Client: The site I'm looking at has a phenylalanine on one of its helices, near a stretch of loop with two prolines in a row. The protein is an antibiotic biosynthesis monooxygenase from Labrenzia sp. OB1, and my binder is a 72-residue minibinder.

Target sequence: MPSSLFIFAEIKPKPEHFKDAQKAIIGILDQTRAESGCRSFKLFEAPDQDTLYLFEEWQDQDALDQHHAQPYTSAVFKAYEGWLAQPPHILPLHGVK

Starting binder: NDFYLALAYELFLASGTRSSIAGATRLYAAERGITDEAEVEDVLDEMYPIFKKYSRTKSKAEVIEIAKRAFR

Predicted complex (target, then binder):
Amino acid sequence: MPSSLFIFAEIKPKPEHFKDAQKAIIGILDQTRAESGCRSFKLFEAPDQDTLYLFEEWQDQDALDQHHAQPYTSAVFKAYEGWLAQPPHILPLHGVK
Amino acid sequence: NDFYLALAYELFLASGTRSSIAGATRLYAAERGITDEAEVEDVLDEMYPIFKKYSRTKSKAEVIEIAKRAFR
């Protein structure tokens, strides 16, 4: 019985790079959602447009690890080095039984 | 700068696996001029145990500092 692994990620770009950071995630939405282990991958923005949020659901740990290993995910992380003062905060979650 | 090291640790906290931090570790190594695959694997083999050893007892900032000193 596979239990989903959930991710809540908080991304705080420098103000002048908010749209850049947003566009980078938009650019990988289709590829990410097509990964066989991806059950959900949703991007949100704070109303003040200072923070991006991802809510993700993955089949299991291996699915999440494979996503983090993708070239397009690595490209986002590389771009984010110039756009964020700190890396994304990544919070792993489990469903409450 | 500490971005890729801190990213690797965020990925470790999310997943806990060696494979989960491999991409960020490669980026960290490349920033330091290490692109040979065997050398990148050596960096990963040093970084992962540090994260694993200290993640339950040290703050994020402390783990990052410990790792920075190991790769000085």
């Amino acid at each position: 019985m596979p239990s989903s692994l959930f991710i809540f990620a908080e991304i705080k770009p420098k103000p002048e790079h908010f749209k850049d950071a947003q566009k980078a995630i938009i650019g990988i939405l289709d590829q990410t959602r097509a990964e066989s282990g991806c059950r959900s991958f949703k991007l949100f923005e704070a109303p003040d447009q200072d923070t991006l949020y991802l809510f993700e659901e993955w089949q299991d740990q291996d699915a999440l690890d494979q996503h983090h290993a993708q070239p397009y995910t690595s490209a986002v992380f590389k771009a984010y080095e110039g756009w964020l003062a700190q890396p994304p905060h990544i919070l792993p979650l489990h469903g409450v039984k | 700068n500490d971005f890729y090291l801190a990213l690797a640790y965020e990925l470790f906290l999310a997943s806990g696996t060696r494979s989960s931090i491999a991409g960020a570790t490669r980026l960290y190594a490349a920033e330091r001029g290490i692109t040979d695959e065997a050398e990148v694997e050596d960096v990963l083999d040093e970084m992962y145990p540090i994260f694993k050893k200290y993640s339950r007892t040290k703050s994020k900032a402390e783990v990052i500092e410990i790792a920075k000193r190991a790769f000085r």

Consultant: Every structure and effect I describe is predicted, and none rests on a binding measurement. That phenylalanine is the target's F77. The binder's first helix runs past it and along target residues 86 to 90, while its second helix faces target D65 and K78.

Client: Take binder substitutions L7->H, S15->V and S20->A. L7 rests against target F77 and P87, S15 hydrogen-bonds to Q61 and D65, and S20 grazes D65 and H68. Does this design retain less affinity than the start?

Consultant: Yes, far less is predicted. H7 keeps leucine's partners and adds target P88, but V15 loses the hydrogen bonds, and binder E10 loses its bond to the backbone of target I90. A polar ring at 7 may suit that greasy surface poorly, though the blame can't be divided.

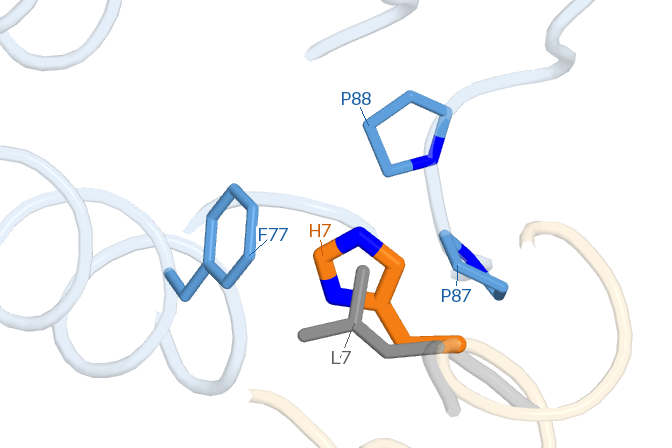
L7->H near target F77, P87 and P88, with the old side chain gray, the new one orange and target residues blue. Dashes in these pictures mark polar contacts in a single prediction; the discussion ignores those that don't recur across predictions.

Client: Would A24->P leave binding unaffected? That alanine, in the second helix, has no lasting contact with the target.

Consultant: No, predicted binding drops. The proline reaches target F77, but binder F3 loses target L84, and binder Y4 loses its bond to the K78 backbone. Proline probably distorts the helix.

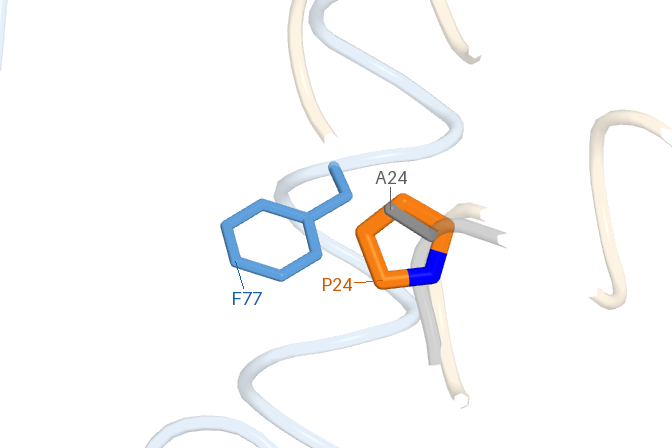
A24->P beside target F77.

Client: What's the outcome of N1->S, E10->R and K60->E? N1 hydrogen-bonds to target E81, E10 to H89 and the I90 backbone, and K60 just brushes H89.

Consultant: A predicted improvement, making this the best design so far. R10 hydrogen-bonds to target Q86 and the backbone of P87 and P88, and lies against P87 and H89. S1 only skims E81, and E60 has no stable contact. Arginine's long reach to backbone carbonyls may explain the gain, but it isn't isolated here.

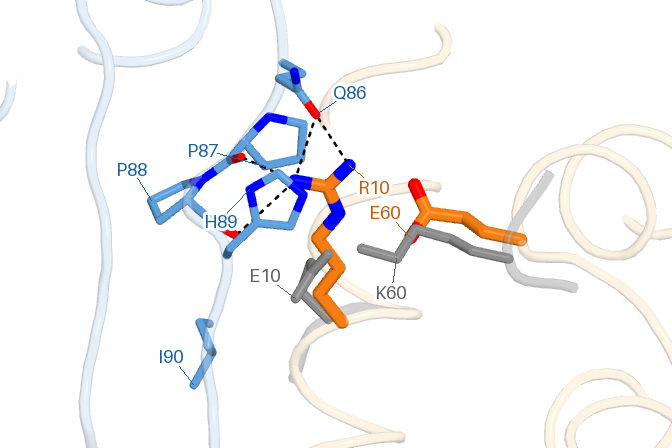
E10->R and K60->E, with target Q86, P87, P88, H89 and I90.

Client: Suppose A6->R, S15->L and E31->K are added. A6 touches target P87, S15 now bonds to Q61, and E31 sits close to the like-charged E81. What happens?

Consultant: Binding is predicted to improve, and all three carry forward. R6 still touches target P87, L15 nestles against target L5 and L64, and K31 forms a salt bridge with E81. Binder Y4 and T17 gain hydrogen bonds to E81 and Q61 respectively. Both the nonpolar packing and the charge reversal could contribute.

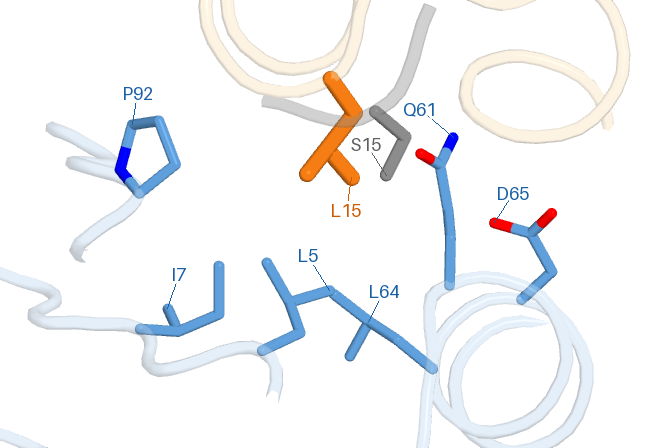
S15->L among target L5, I7, Q61, L64, D65 and P92.

Client: Estimate whether L7->Q improves, impairs or maintains binding. The leucine still lies on target F77 and P87.

Consultant: It impairs predicted binding. Q7 keeps target P87 but loses F77, and binder L27 comes away from K78. A polar amide is probably a poor replacement for leucine against an aromatic ring.

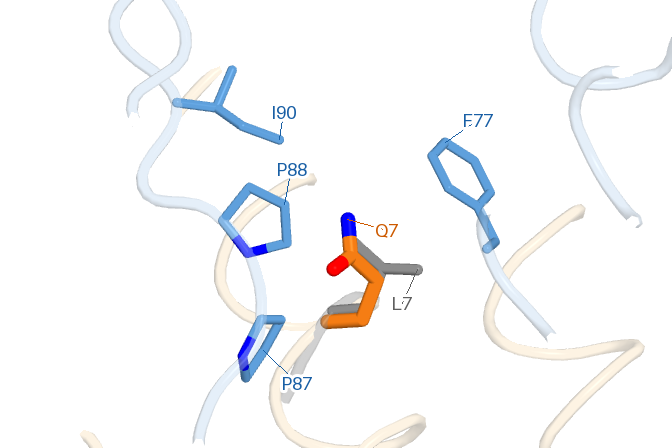
L7->Q with target F77, P87, P88 and I90.

Client: Next are L7->P, L15->Y and L27->W, whose leucines touch target F77 and P87, L5 and L64, and K78, respectively. Is less affinity retained than in the best design so far?

Consultant: Yes, far less by prediction, and no reliable bound arrangement emerges, so I can't describe new contacts. Proline could disrupt the first helix, and either large ring could crowd the interface.

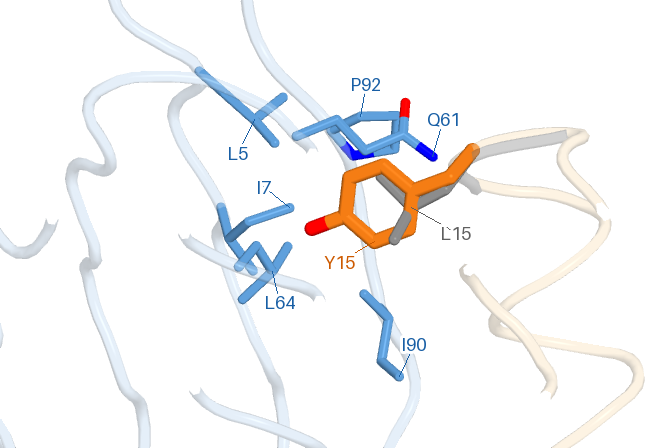
L15->Y laid onto the earlier design's pose, near target L5, I7, Q61, L64, I90 and P92.

Client: Is it true that F3->L, L7->Y and L15->M would leave binding unaffected? F3 lies among target Y80, E81, Q86 and P87, L7 on F77 and P87, and L15 on L5 and L64.

Consultant: No, computed binding falls sharply. Binder L3 loses target Y80, and M15 trades target L5 for I7 and Q61. Y7 spreads onto P88 and I90, while binder L11 loses I90. The tyrosine may displace its neighbour, though any of the three could be responsible.

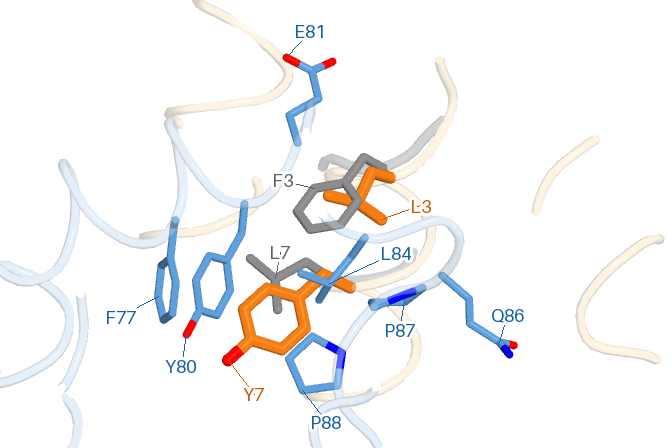
F3->L and L7->Y, with target F77, Y80, E81, L84, Q86, P87 and P88.

Client: What comes of A14->G? That alanine, late in the first helix, sits against target I90 and P92.

Consultant: A reduction in predicted binding. G14 hardly reaches either residue, and binder T17 loses its bond to target Q61. The methyl group probably fills a small nonpolar space, and glycine also tends to loosen a helix.

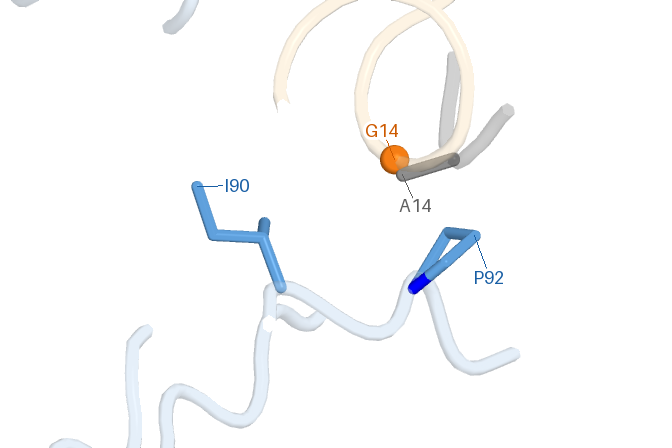
A14->G beside target I90 and P92.

Client: Suppose we introduce L7->E, R10->V and S20->Y. L7 touches target F77 and P87, R10 bonds to Q86 and the P87 backbone, and S20 grazes Q61 and D65.

Consultant: Binding is expected to weaken greatly, and the complex can't be placed with confidence. Glutamate would put a charge on a nonpolar patch, valine can't make arginine's hydrogen bonds, and tyrosine may not fit. All three reasons are conjecture.

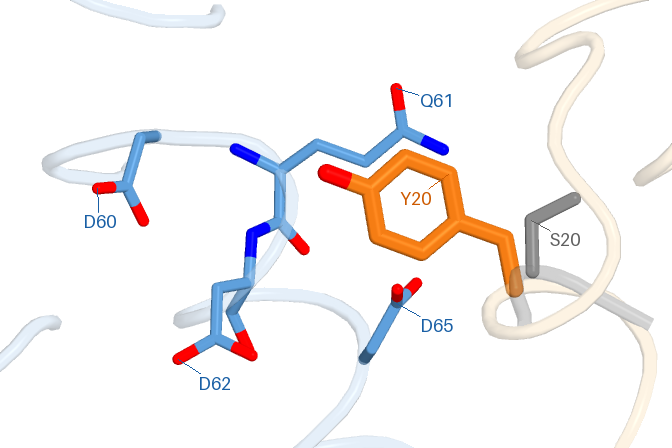
S20->Y laid onto the earlier design's pose, near target D60, Q61, D62 and D65.

Client: What's your estimate for R6->E, L27->I and K31->R? R6 touches target P87, L27 touches K78, and K31 pairs with E81.

Consultant: They impair predicted binding severely. Yet E6, I27 and R31 each keep the same partner, salt bridge included, so the contacts don't explain the loss.

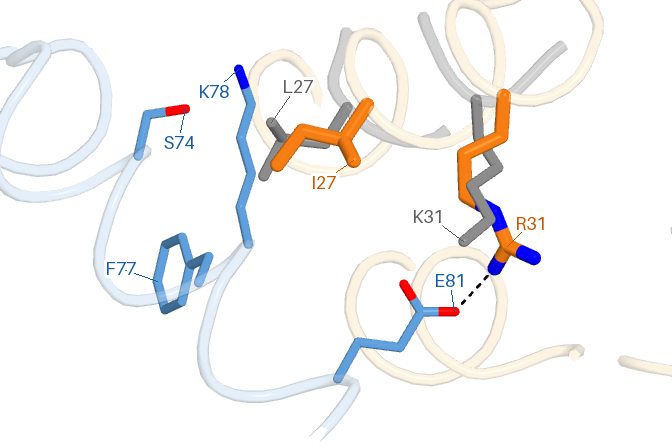
L27->I and K31->R, with target S74, F77, K78 and E81.

Client: G23, in the second helix, makes no consistent contact with the target. Does G23->A retain less affinity than the best design so far?

Consultant: No, it is predicted to hold more, and it carries forward. The new methyl group meets target H68. It probably fills a small gap while also steadying the helix.

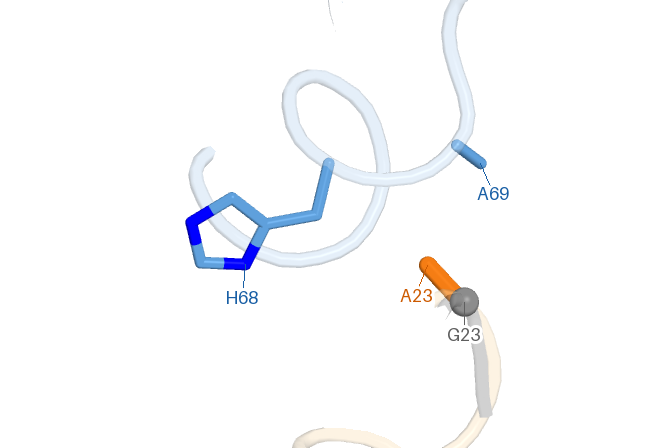
G23->A near target H68 and A69.

Client: Would A14->S leave binding unchanged? The alanine still rests on target I90 and P92.

Consultant: No, modelled binding drops, although S14 keeps both contacts and adds a hydrogen bond to the I90 backbone. That bond may not repay the cost of stripping water from a hydroxyl. Together with the glycine result, this suggests a preference for a small nonpolar side chain.

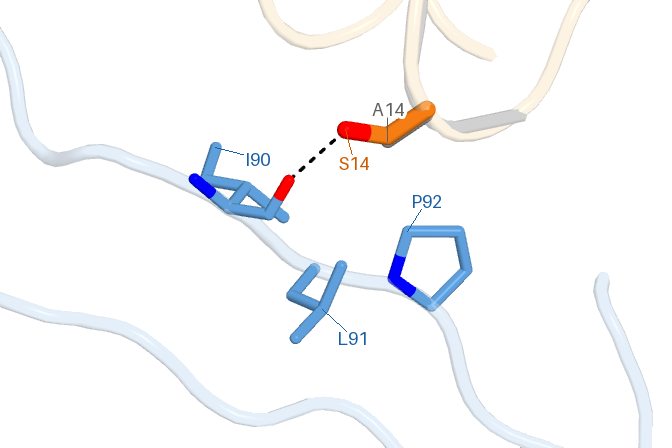
A14->S with target I90, L91 and P92.

Client: What's the outcome of R10->H, A23->F and K31->Y? R10 bonds to target Q86 and the P87 backbone, A23 touches H68, and K31 pairs with E81.

Consultant: A large predicted reduction. H10 touches target P87 without the hydrogen bonds, and Y31 gives up the salt bridge. F23 reaches H68 and F77, but binder L27 loses F77. The missing polar interactions are plausible causes, and so is crowding by the new phenylalanine.

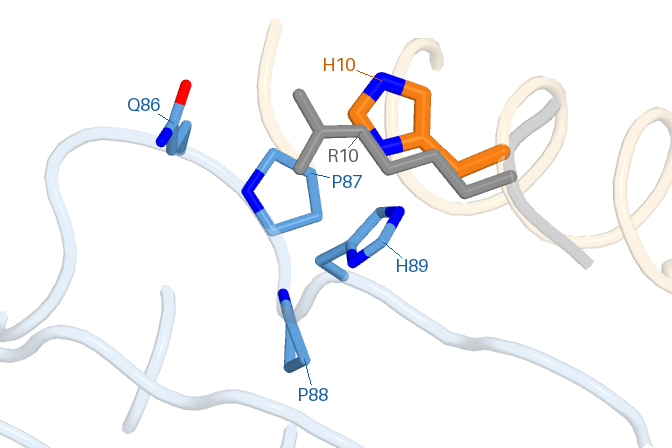
R10->H with target Q86, P87, P88 and H89.

Client: Suppose Y4->L, S19->G and V40->I go in. Y4 lies against target K78 and E81 and hydrogen-bonds to the latter, S19 bonds to D65, and V40, in the third helix, has no regular partner on the target.

Consultant: Little change is predicted, and they aren't carried forward. Binder L4 only brushes target F77 and E81, G19 loses the bond to D65, and I40 stays clear. Binder F3 and L27 pick up target L84 and S74 respectively. Either the lost bonds matter little or those gains offset them.

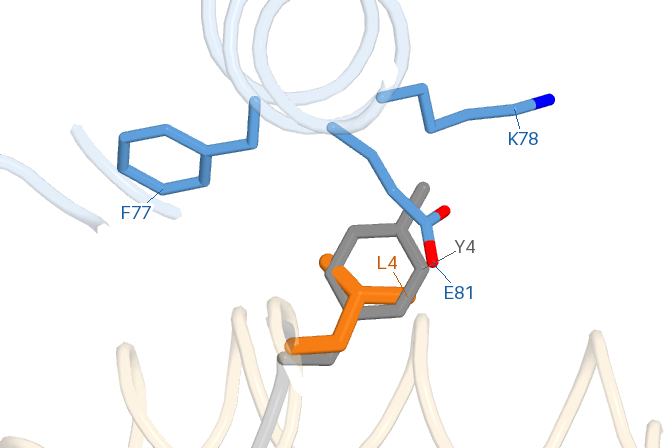
Y4->L near target F77, K78 and E81.

Client: Does R10->L improve, impair or maintain binding? The arginine leans on target P87 and bonds to its backbone and to Q86.

Consultant: It greatly impairs predicted binding. L10 still touches P87, but the hydrogen bonds vanish, and binder L15 and L27 lose target L5 and K78 respectively. As this substitution stands alone, it suggests that arginine's polar tip anchors the helix to the loop.

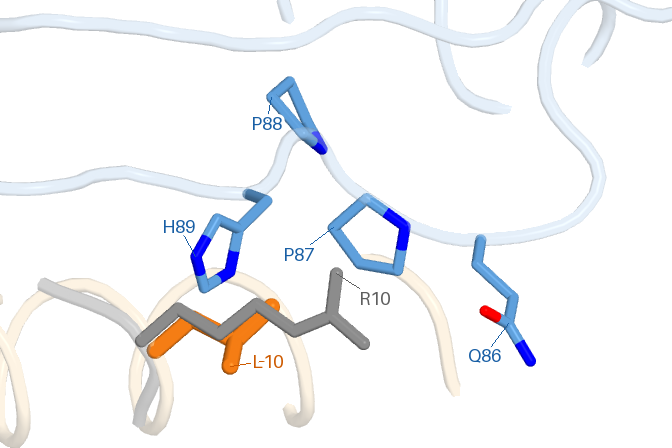
R10->L with target Q86, P87, P88 and H89.

Client: With L15->R, where the leucine touches target L5 and L64, is less affinity retained?

Consultant: No, about the same is predicted, and leucine stays. R15 keeps target L5, loses L64 and hydrogen-bonds to Q61, while binder T17 loses its own bond to Q61. Arginine's hydrocarbon stem probably stands in for part of the leucine.

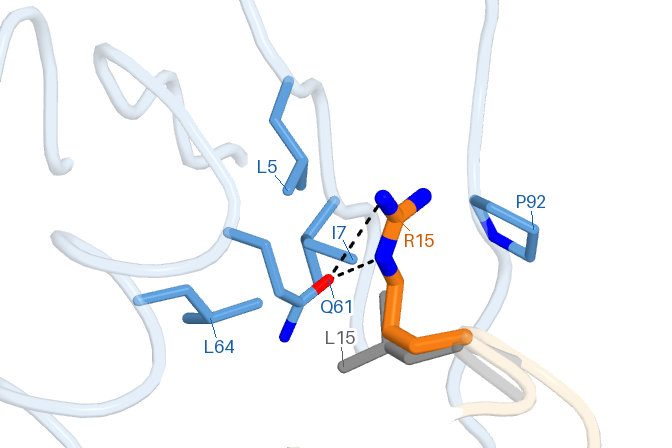
L15->R among target L5, I7, Q61, L64 and P92.

Client: Would F3->L, R10->M and L27->E leave binding unaffected? F3 touches target Y80, E81, Q86 and P87, R10 bonds to Q86 and the P87 backbone, and L27 lies on F77 and K78.

Consultant: No, predicted binding drops steeply, with no trustworthy model of the complex. Losing arginine might be enough, given R10->L, but a smaller residue at 3 and a charge beside target F77 could add to the cost.

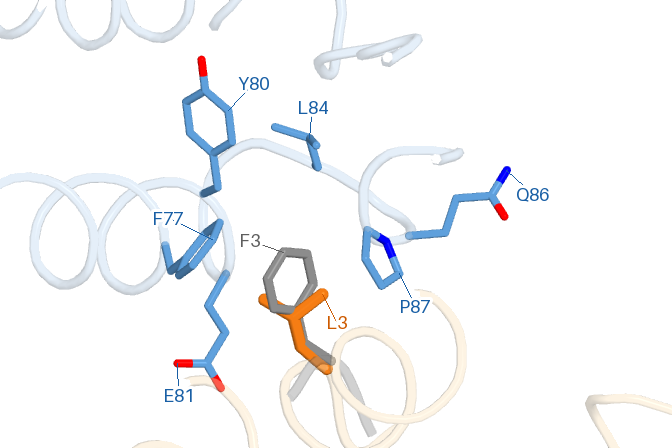
F3->L laid onto the earlier design's pose, with target F77, Y80, E81, L84, Q86 and P87.

Client: What results from S20->N? The serine makes only glancing contact with target Q61 and D65.

Consultant: A predicted reduction. N20 grazes the same residues, plus H68, without forming a hydrogen bond to them. The contacts offer no clear explanation.

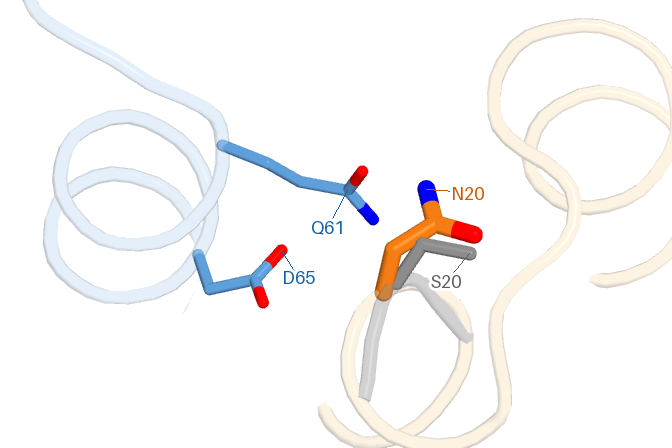
S20->N near target Q61 and D65.

Client: Suppose Y4->D is introduced, replacing the tyrosine that lies on target K78 and E81 and bonds to E81. What happens?

Consultant: Binding is predicted to weaken. D4 loses those contacts and places a negative charge near E81. Since the design with leucine here holds its ground, repulsion seems a likelier cause than loss of the ring.

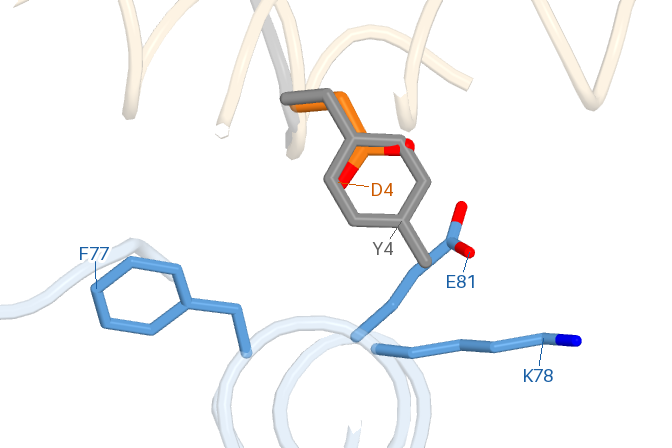
Y4->D near target F77, K78 and E81.

Client: Which design is best overall?

Consultant: The one combining N1->S, A6->R, E10->R, S15->L, G23->A, E31->K and K60->E. It is predicted to bind far better than the start, and its interface is modelled with confidence.

Final binder: SDFYLRLAYRLFLALGTRSSIAAATRLYAAKRGITDEAEVEDVLDEMYPIFKKYSRTKSEAEVIEIAKRAFR

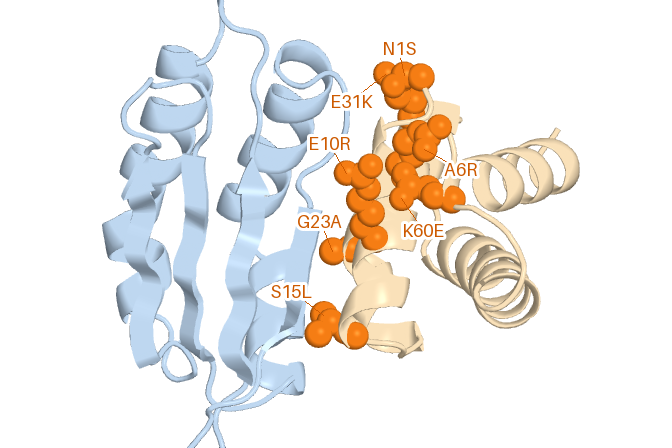
The whole final complex, with the target pale blue, the binder pale orange and side chains that differ from the start as orange spheres.

Client: So what does this target want from a binder?

Consultant: The predictions favor a first helix with leucine at 7 against target F77 and P87, arginine at 10 bonding to Q86 and the P87 backbone, and alanine at 14 against I90 and P92. Alanine is also favored at 23, against target H68, and serine over asparagine at 20. Position 15 accepts leucine or arginine beside target L5.

Binder F3 against target Y80 and the loop, L27 against F77 and K78, and K31 paired with E81 complete the favored arrangement, though none is varied on its own.

The predictions argue against acidic side chains near target E81, polar ones at binder positions 7 and 14, glycine at 14, proline within the contacting helices, and giving up the arginine at 10. Designs that add large rings at the interface also fare poorly, though always alongside other substitutions.